The target was a (2Fe-2S)-binding protein from a Clostridia bacterium.

Target sequence: MLGKAVPNETVANLVKMNKSPINECKDYTICLNSKCKVAYFSEEDMLLTKDIKVPIWYKDDATEKYACYCNRVTIDEVKNATIENNVKNLKELMNYTNVMKNGQCKKNHPFGKCCSTELNKLIEKYKN

Starting minibinder sequence: NLSPAQRRDRHIDLRLEFLKLRREGKRKEAAQLVRDNREDFAEIVQQPIGRKMRRAIERALKEN

Backbone model:
């Protein structure tokens, strides 16, 4: 299974402070294999899930499964809000949860991308 | 006889050592690590790794 390219800014922000600083000139890829303890890799180094400040939601070793990383809203919170309030779309979900309130996903989300794509997938999965 | 999880951990350790040797400019030692652990590295090249790392491992597997 291949990975997904991730901005250096994302990796630099998410690596724990007890690791060497992540500098420019590295092309990081996030590992998409749920059973693998590798989080990010480049041609020069490899960072494990234990080296990262936040759990990566699809990994087997995730201690928490966030849908929105900026405000630490879990997948279960999104699921429950969607089912209990008959949520049909992201705008409605925002009435019941703190999702999408603070636009720093490039720094906070493991993919370095807006969480709206993953949130919409969760809404589609659980809506009536 | 290693469990699947123990084998994954072993592969991570080998990848970390390989990368360390390459960062240190110890290309001959990195290639020897591959040859000393051929079966492991044959599996590692099927995993998500960097393209240059894959090519270097494949070259080492073809030699001696």
């Amino acid at each position: 299974m291949l990975g997904k390219a991730v901005p250096n800014e994302t990796v630099a922000n998410l690596v724990k402070m007890n690791k060497s600083p992540i500098n420019e000139c590295k092309d990081y890829t996030i590992c998409l294999n749920s059973k693998c303890k590798v989080a990010y890799f480049s041609e020069e180094d490899m960072l494990l899930t234990k080296d990262i400040k936040v759990p990566i939601w699809y990994k087997d070793d995730a201690t928490e499964k966030y849908a929105c990383y900026c405000n630490r809203v879990t997948i279960d919170e999104v699921k429950n809000a969607t089912i209990e309030n008959n949520v049909k779309n992201l705008k409605e979900l925002m009435n019941y949860t703190n999702v999408m309130k603070n636009g720093q996903c490039k720094k906070n989300h493991p993919f370095g991308k807006c969480c709206s794509t993953e949130l919409n997938k969760l809404i589609e999965k659980y809506k009536n | 006889n290693l469990s699947p999880a123990q084998r994954r951990d072993r592969h991570i350790d080998l990848r970390l050592e390989f990368l360390k040797l390459r960062r240190e400019g110890k290309r001959k030692e990195a290639a020897q690590l591959v040859r000393d652990n051929r079966e492991d590295f044959a599996e590692i090249v099927q995993q998500p790794i960097g393209r240059k790392m894959r090519r270097a491992i494949e070259r080492a597997l073809k030699e001696n």

All structures and binding effects described here were predicted by computation, and none was measured in an experiment.

## Variant 1

With R8M, R15M and R55K, the binder scored above the starting design and became the reference, the design on which further edits were built. In binder helix 1, Arg8 had lain against target Lys35 and hydrogen-bonded to its backbone; Met8 met target Cys36 instead. Met15 kept the contact with target Met46, while position 55 in helix 4 had no steady partner before or after.

The pose also shifted. Binder Leu16 reached target Leu48, and binder Ile49 reached target Val38 and Phe41. In exchange, binder Ile12 left target Leu48, binder Pro48 left target Phe41, and binder Arg23 lost its hydrogen bond to the backbone of target Glu44. Better nonpolar packing may explain the gain, but no single edit could be credited.

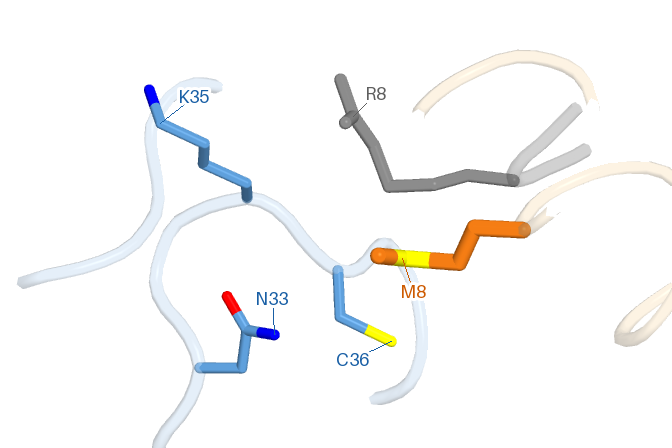
R8M near target Asn33, Lys35 and Cys36, with the old side chain gray, the new one orange and target residues blue. Throughout, dashed lines are the polar contacts of just the one model drawn; the description keeps to bonds found in a majority of the models.

## Variant 2

The combination M15Y, L16F and K52R scored far below the reference. Binder Met15 and Leu16 had both rested on target Met46, while binder Lys52 had hydrogen-bonded to target Thr29 and lain along target Phe41 and Ser42. No reliable pose emerged for the variant, so crowding by the neighboring aromatic rings was only one possible explanation.

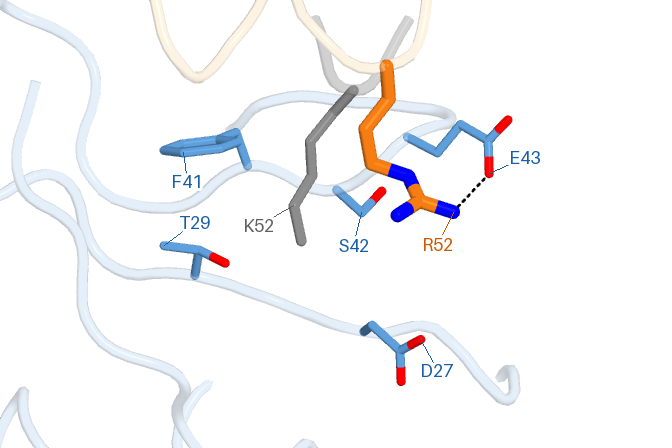
K52R with target Asp27, Thr29, Phe41, Ser42 and Glu43.

## Variant 3

M8I alone was expected to give a weaker binder. Like methionine, isoleucine touched target Cys36, and new packing even appeared elsewhere, so the contacts did not explain the decline. Isoleucine branches close to the backbone and generally favors helices less than methionine, which may have mattered in helix 1.

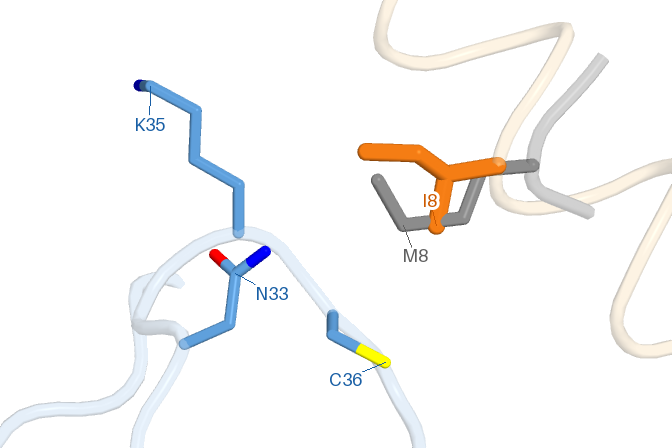
M8I beside target Asn33, Lys35 and Cys36.

## Variant 4

Pairing D9I with L16F gave a variant that scored far below the reference. Binder Asp9 had formed a salt bridge with target Lys37, which isoleucine cannot do, and binder Leu16 had fitted against target Met46 and Leu48. The variant could not be placed with confidence, leaving the effects of lost charge and added bulk unresolved.

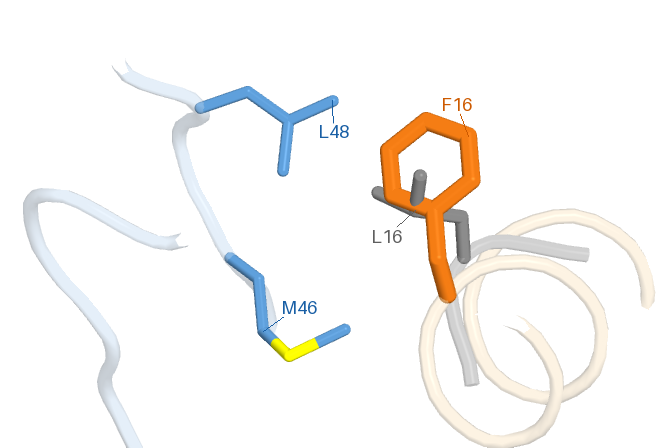
L16F with target Met46 and Leu48.

## Variant 5

The variant carrying R23V, P48L and K52R was expected to be a much weaker binder. Binder Arg23 had only grazed target Glu44 and Asp45, whereas in helix 4, Pro48 had contacted target Met1 and Lys52 had bonded to target Thr29. The helix 4 edits thus seemed the likelier causes, but there was no dependable pose to check this against.

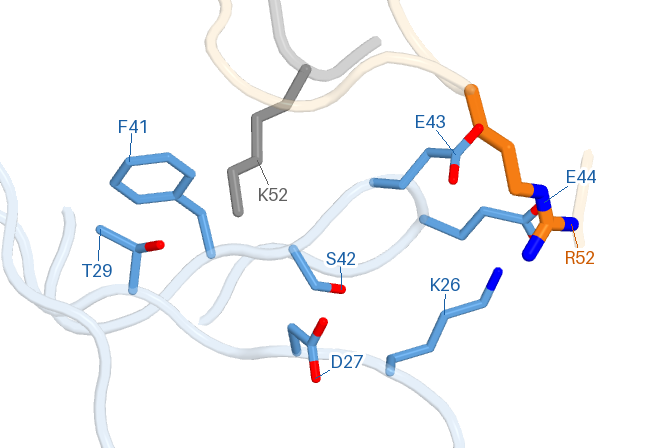
K52R, with the variant laid onto the reference pose, near target Lys26, Asp27, Thr29, Phe41, Ser42, Glu43 and Glu44.

## Variant 6

Together, I12F, L19F and R23H scored far below the reference. Binder Ile12 had nestled among target Lys37, Val38 and Met46, and farther along helix 1, Leu19 had lain against target Glu44 and Asp45, which Arg23 only brushed. Rigid rings may have been too large for these sites, although the modelled complex was too uncertain to show it.

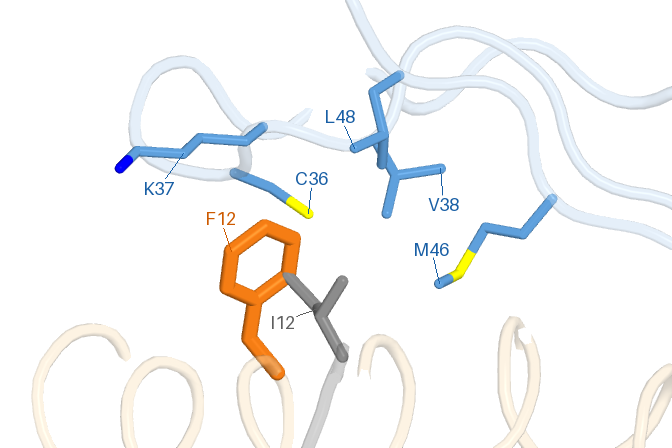
I12F among target Cys36, Lys37, Val38, Met46 and Leu48.

## Variant 7

On its own, L16F scored below the reference. Leucine had contacted both Met46 and Leu48 on a target strand, whereas phenylalanine kept only Met46. A flat ring apparently suited this nonpolar surface less well than a branched aliphatic chain. The decline was smaller than in variants 2 and 4, suggesting that their other edits had added to the cost.

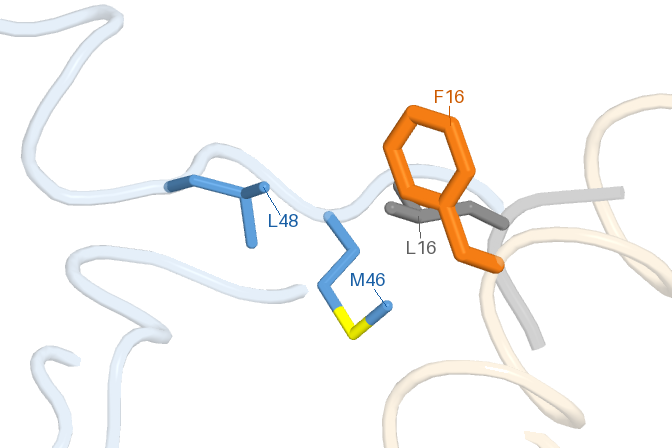
L16F beside target Met46 and Leu48.

## Variant 8

L19M, P48E and M53F were expected to make a weaker binder. Binder Met19 added target Met46 to the contacts leucine had made, position 48 moved from target Met1 to Leu2, and Phe53 lay on target Glu43 and Glu44, where methionine had scarcely reached Glu43. Meanwhile, binder Ile12 lost target Met46, and binder Lys52 traded target Ser42 for Glu43. The added contacts may have come at the expense of better ones.

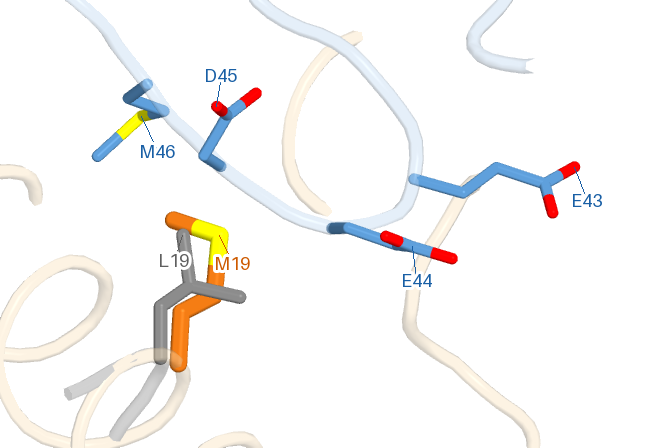
L19M with target Glu43, Glu44, Asp45 and Met46.

## Variant 9

With I12V, L19E and I49N, the design scored far below the reference. It had no trustworthy pose, but chemistry suggested a cost for each edit. Valine shortened binder Ile12, glutamate put a negative charge where binder Leu19 had faced target Glu44 and Asp45, and asparagine put a polar amide where binder Ile49 had met target Met1, Val38 and Phe41.

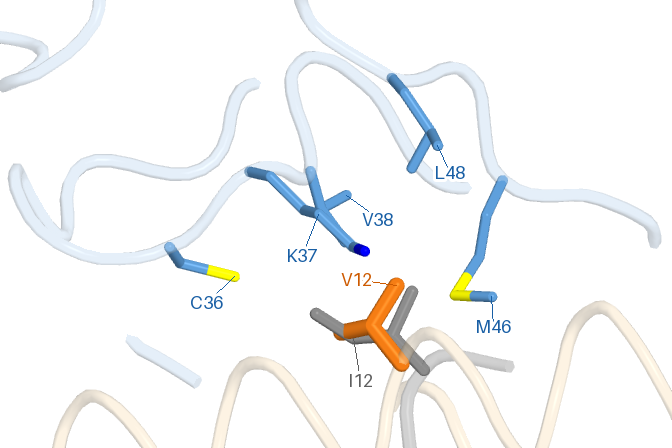
I12V among target Cys36, Lys37, Val38, Met46 and Leu48.

## Variant 10

D13V, R22E and M53E yielded what was expected to be a much weaker binder. Valine removed the salt bridge from binder Asp13 to target Lys37, and Glu53 brought a like charge to a position near target Glu43. Binder Arg22 had made no lasting contact. Poorer electrostatics was a plausible cause, though the variant's placement was too uncertain to confirm it.

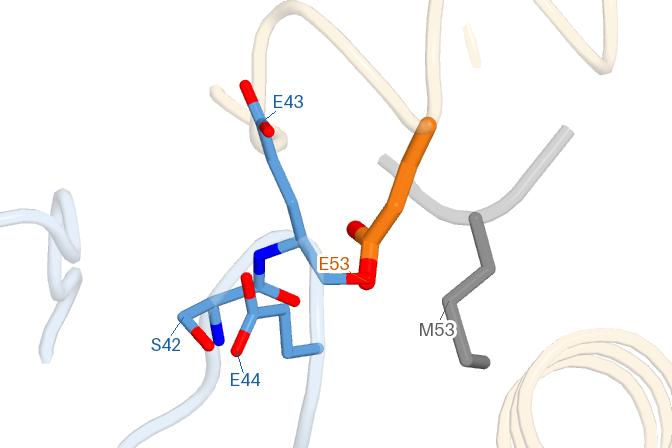
M53E near target Ser42, Glu43 and Glu44.

## Variant 11

The pair D9N and L16M scored below the reference. Neutral Asn9 lost the salt bridge to target Lys37 and hardly touched that residue. Binder Met16 preserved leucine's contacts with target Met46 and Leu48, and some packing was gained elsewhere. The missing charge was therefore the likelier explanation, although neither edit was tested alone.

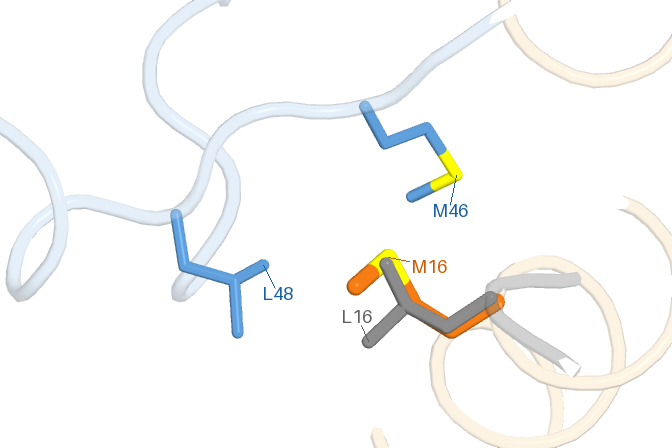
L16M with target Met46 and Leu48.

## Variant 12

I49L scored about level with the reference and was not carried forward. From helix 4, leucine retained isoleucine's contacts with target Val38 and Phe41 but gave up target Met1. This suggested that the Met1 contact was dispensable and that the site accepted more than one nonpolar shape.

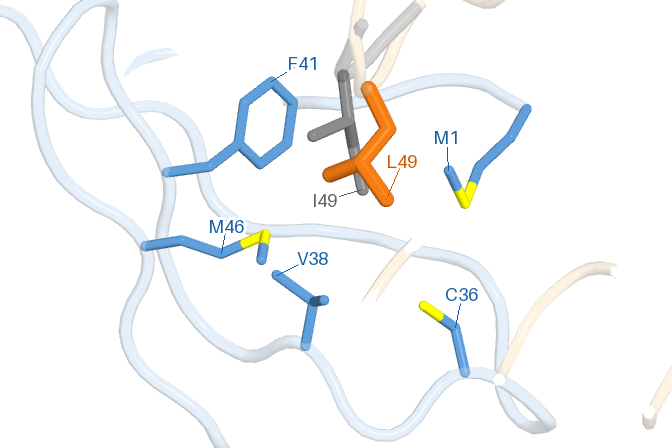
I49L with target Met1, Cys36, Val38, Phe41 and Met46.

## Variant 13

I49P was expected to give a stronger binder, and this variant became the reference. Proline also kept target Val38 and Phe41 and left Met1, but it additionally reached target Met46. Its compact ring may have seated helix 4 better on this hydrophobic patch, enough to outweigh the loss of the hydrogen bond between binder Lys52 and target Thr29.

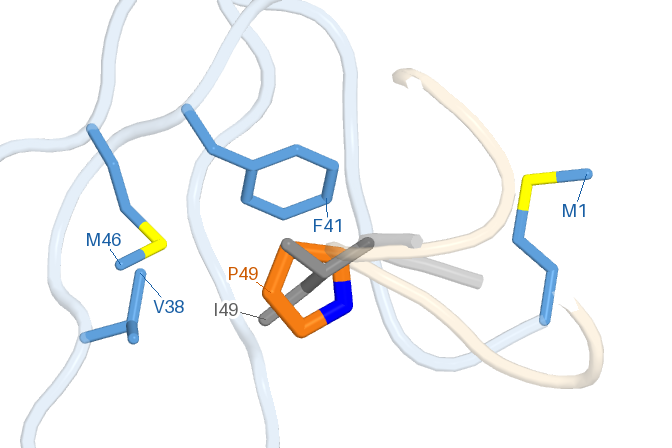
I49P with target Met1, Val38, Phe41 and Met46.

## Variant 14

The neighboring edit P48A scored far below the new reference. Binder Pro48 had only skimmed target Leu2 and Phe41, and alanine only skimmed target Met1. The larger changes lay nearby: binder Pro49 lost target Met46, and binder Lys52 left target Phe41 and Ser42 for a salt bridge with Glu44. Proline restricts the backbone, so Pro48 probably served to position its neighbors.

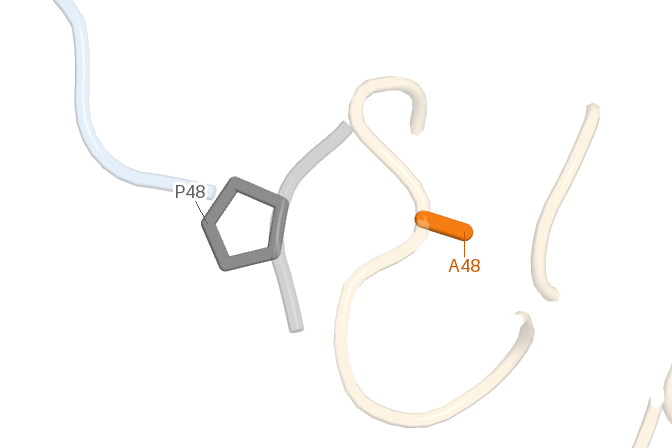
P48A, with the old binder laid onto the new pose and no target residue close enough to be drawn.

## Variant 15

Combining M8R and P49Y gave a design that scored above the reference and replaced it. The restored Arg8 left target Cys36 and recovered its packing and backbone hydrogen bond with target Lys35. Tyr49 kept proline's contacts with target Val38, Phe41 and Met46 and extended to Cys36. Binder Asp9 and Met53 also gained packing against target Lys37 and Glu43, respectively. The broad ring plausibly covered the hydrophobic patch more fully, but its contribution could not be separated from that of the arginine.

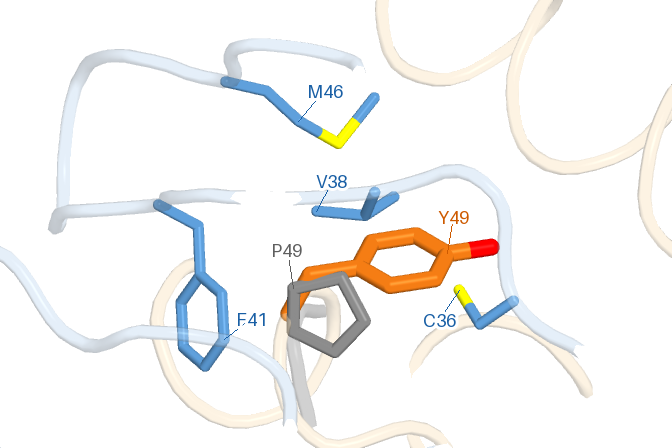
P49Y with target Cys36, Val38, Phe41 and Met46.

## Variant 16

R51M left the predicted binding essentially unchanged, and the reference kept Arg51. Neither side chain at this helix 4 position made a persistent contact with the target, which probably explained why removing the charge mattered so little.

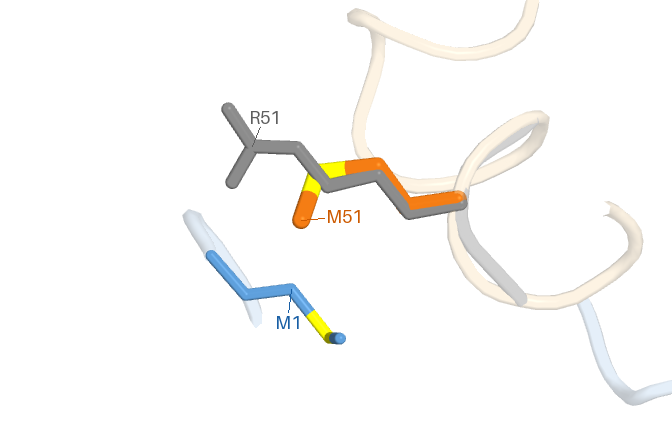
R51M with target Met1.

## Variant 17

With M15L and L19N, the variant was expected to be a much weaker binder. Binder Leu15 still contacted target Met46, but Asn19 only brushed target Glu44, Asp45 and Met46, where leucine had packed against the acidic pair. Binder Arg8 also lost its hold on target Lys35. New hydrogen bonds from binder Lys52 to target Thr29 and the Asp27 backbone apparently did not make up for a looser helix 1, though neither edit was isolated.

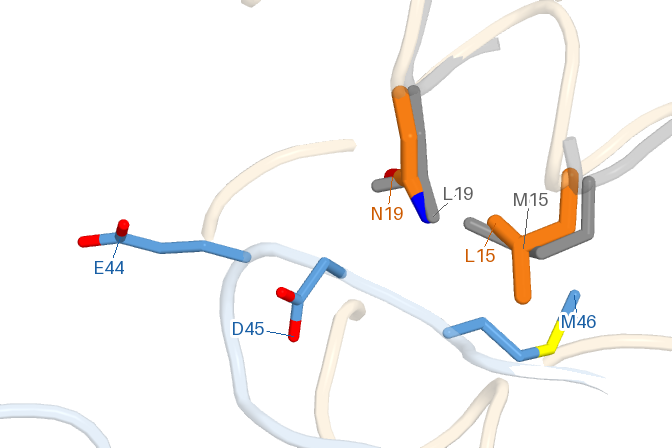
L19N and M15L with target Glu44, Asp45 and Met46.

## What the target favored

Variant 15 was the best design overall. It scored far above the start, from which it differed by R15M, I49Y and R55K, and its interface was predicted with confidence.

Final sequence: NLSPAQRRDRHIDLMLEFLKLRREGKRKEAAQLVRDNREDFAEIVQQPYGRKMRKAIERALKEN

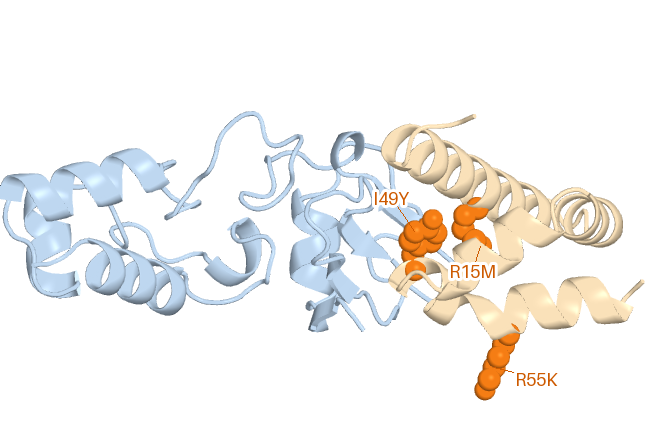
The final complex, with the target pale blue, the binder pale orange and side chains that differ from the start as orange spheres.

The predictions favored a binder that covered the target's Val38, Phe41, Met46 and Leu48 with nonpolar side chains. Binder helix 1 supplied Ile12, Met15 and Leu16, with leucine preferred to phenylalanine at position 16. In helix 4, position 49 did best with rings that also reached target Met46: proline or, alongside Arg8, tyrosine. Binder Pro48 appeared to hold this region in place, while Lys52 and Met53 extended the packing to target Glu43.

Around this core, the favored design paired binder Asp9 with target Lys37, bonded binder Arg8 to the backbone of target Lys35, and laid binder Leu19 against target Glu44 and Asp45. The predictions disfavored isoleucine at binder position 8, phenylalanine at 16 and especially alanine at 48. Less certainly, because the edits came in groups, they also argued against removing the negative charge at 9 or 13, resizing Ile12, making position 19 polar, or placing glutamate opposite the target's acidic loop.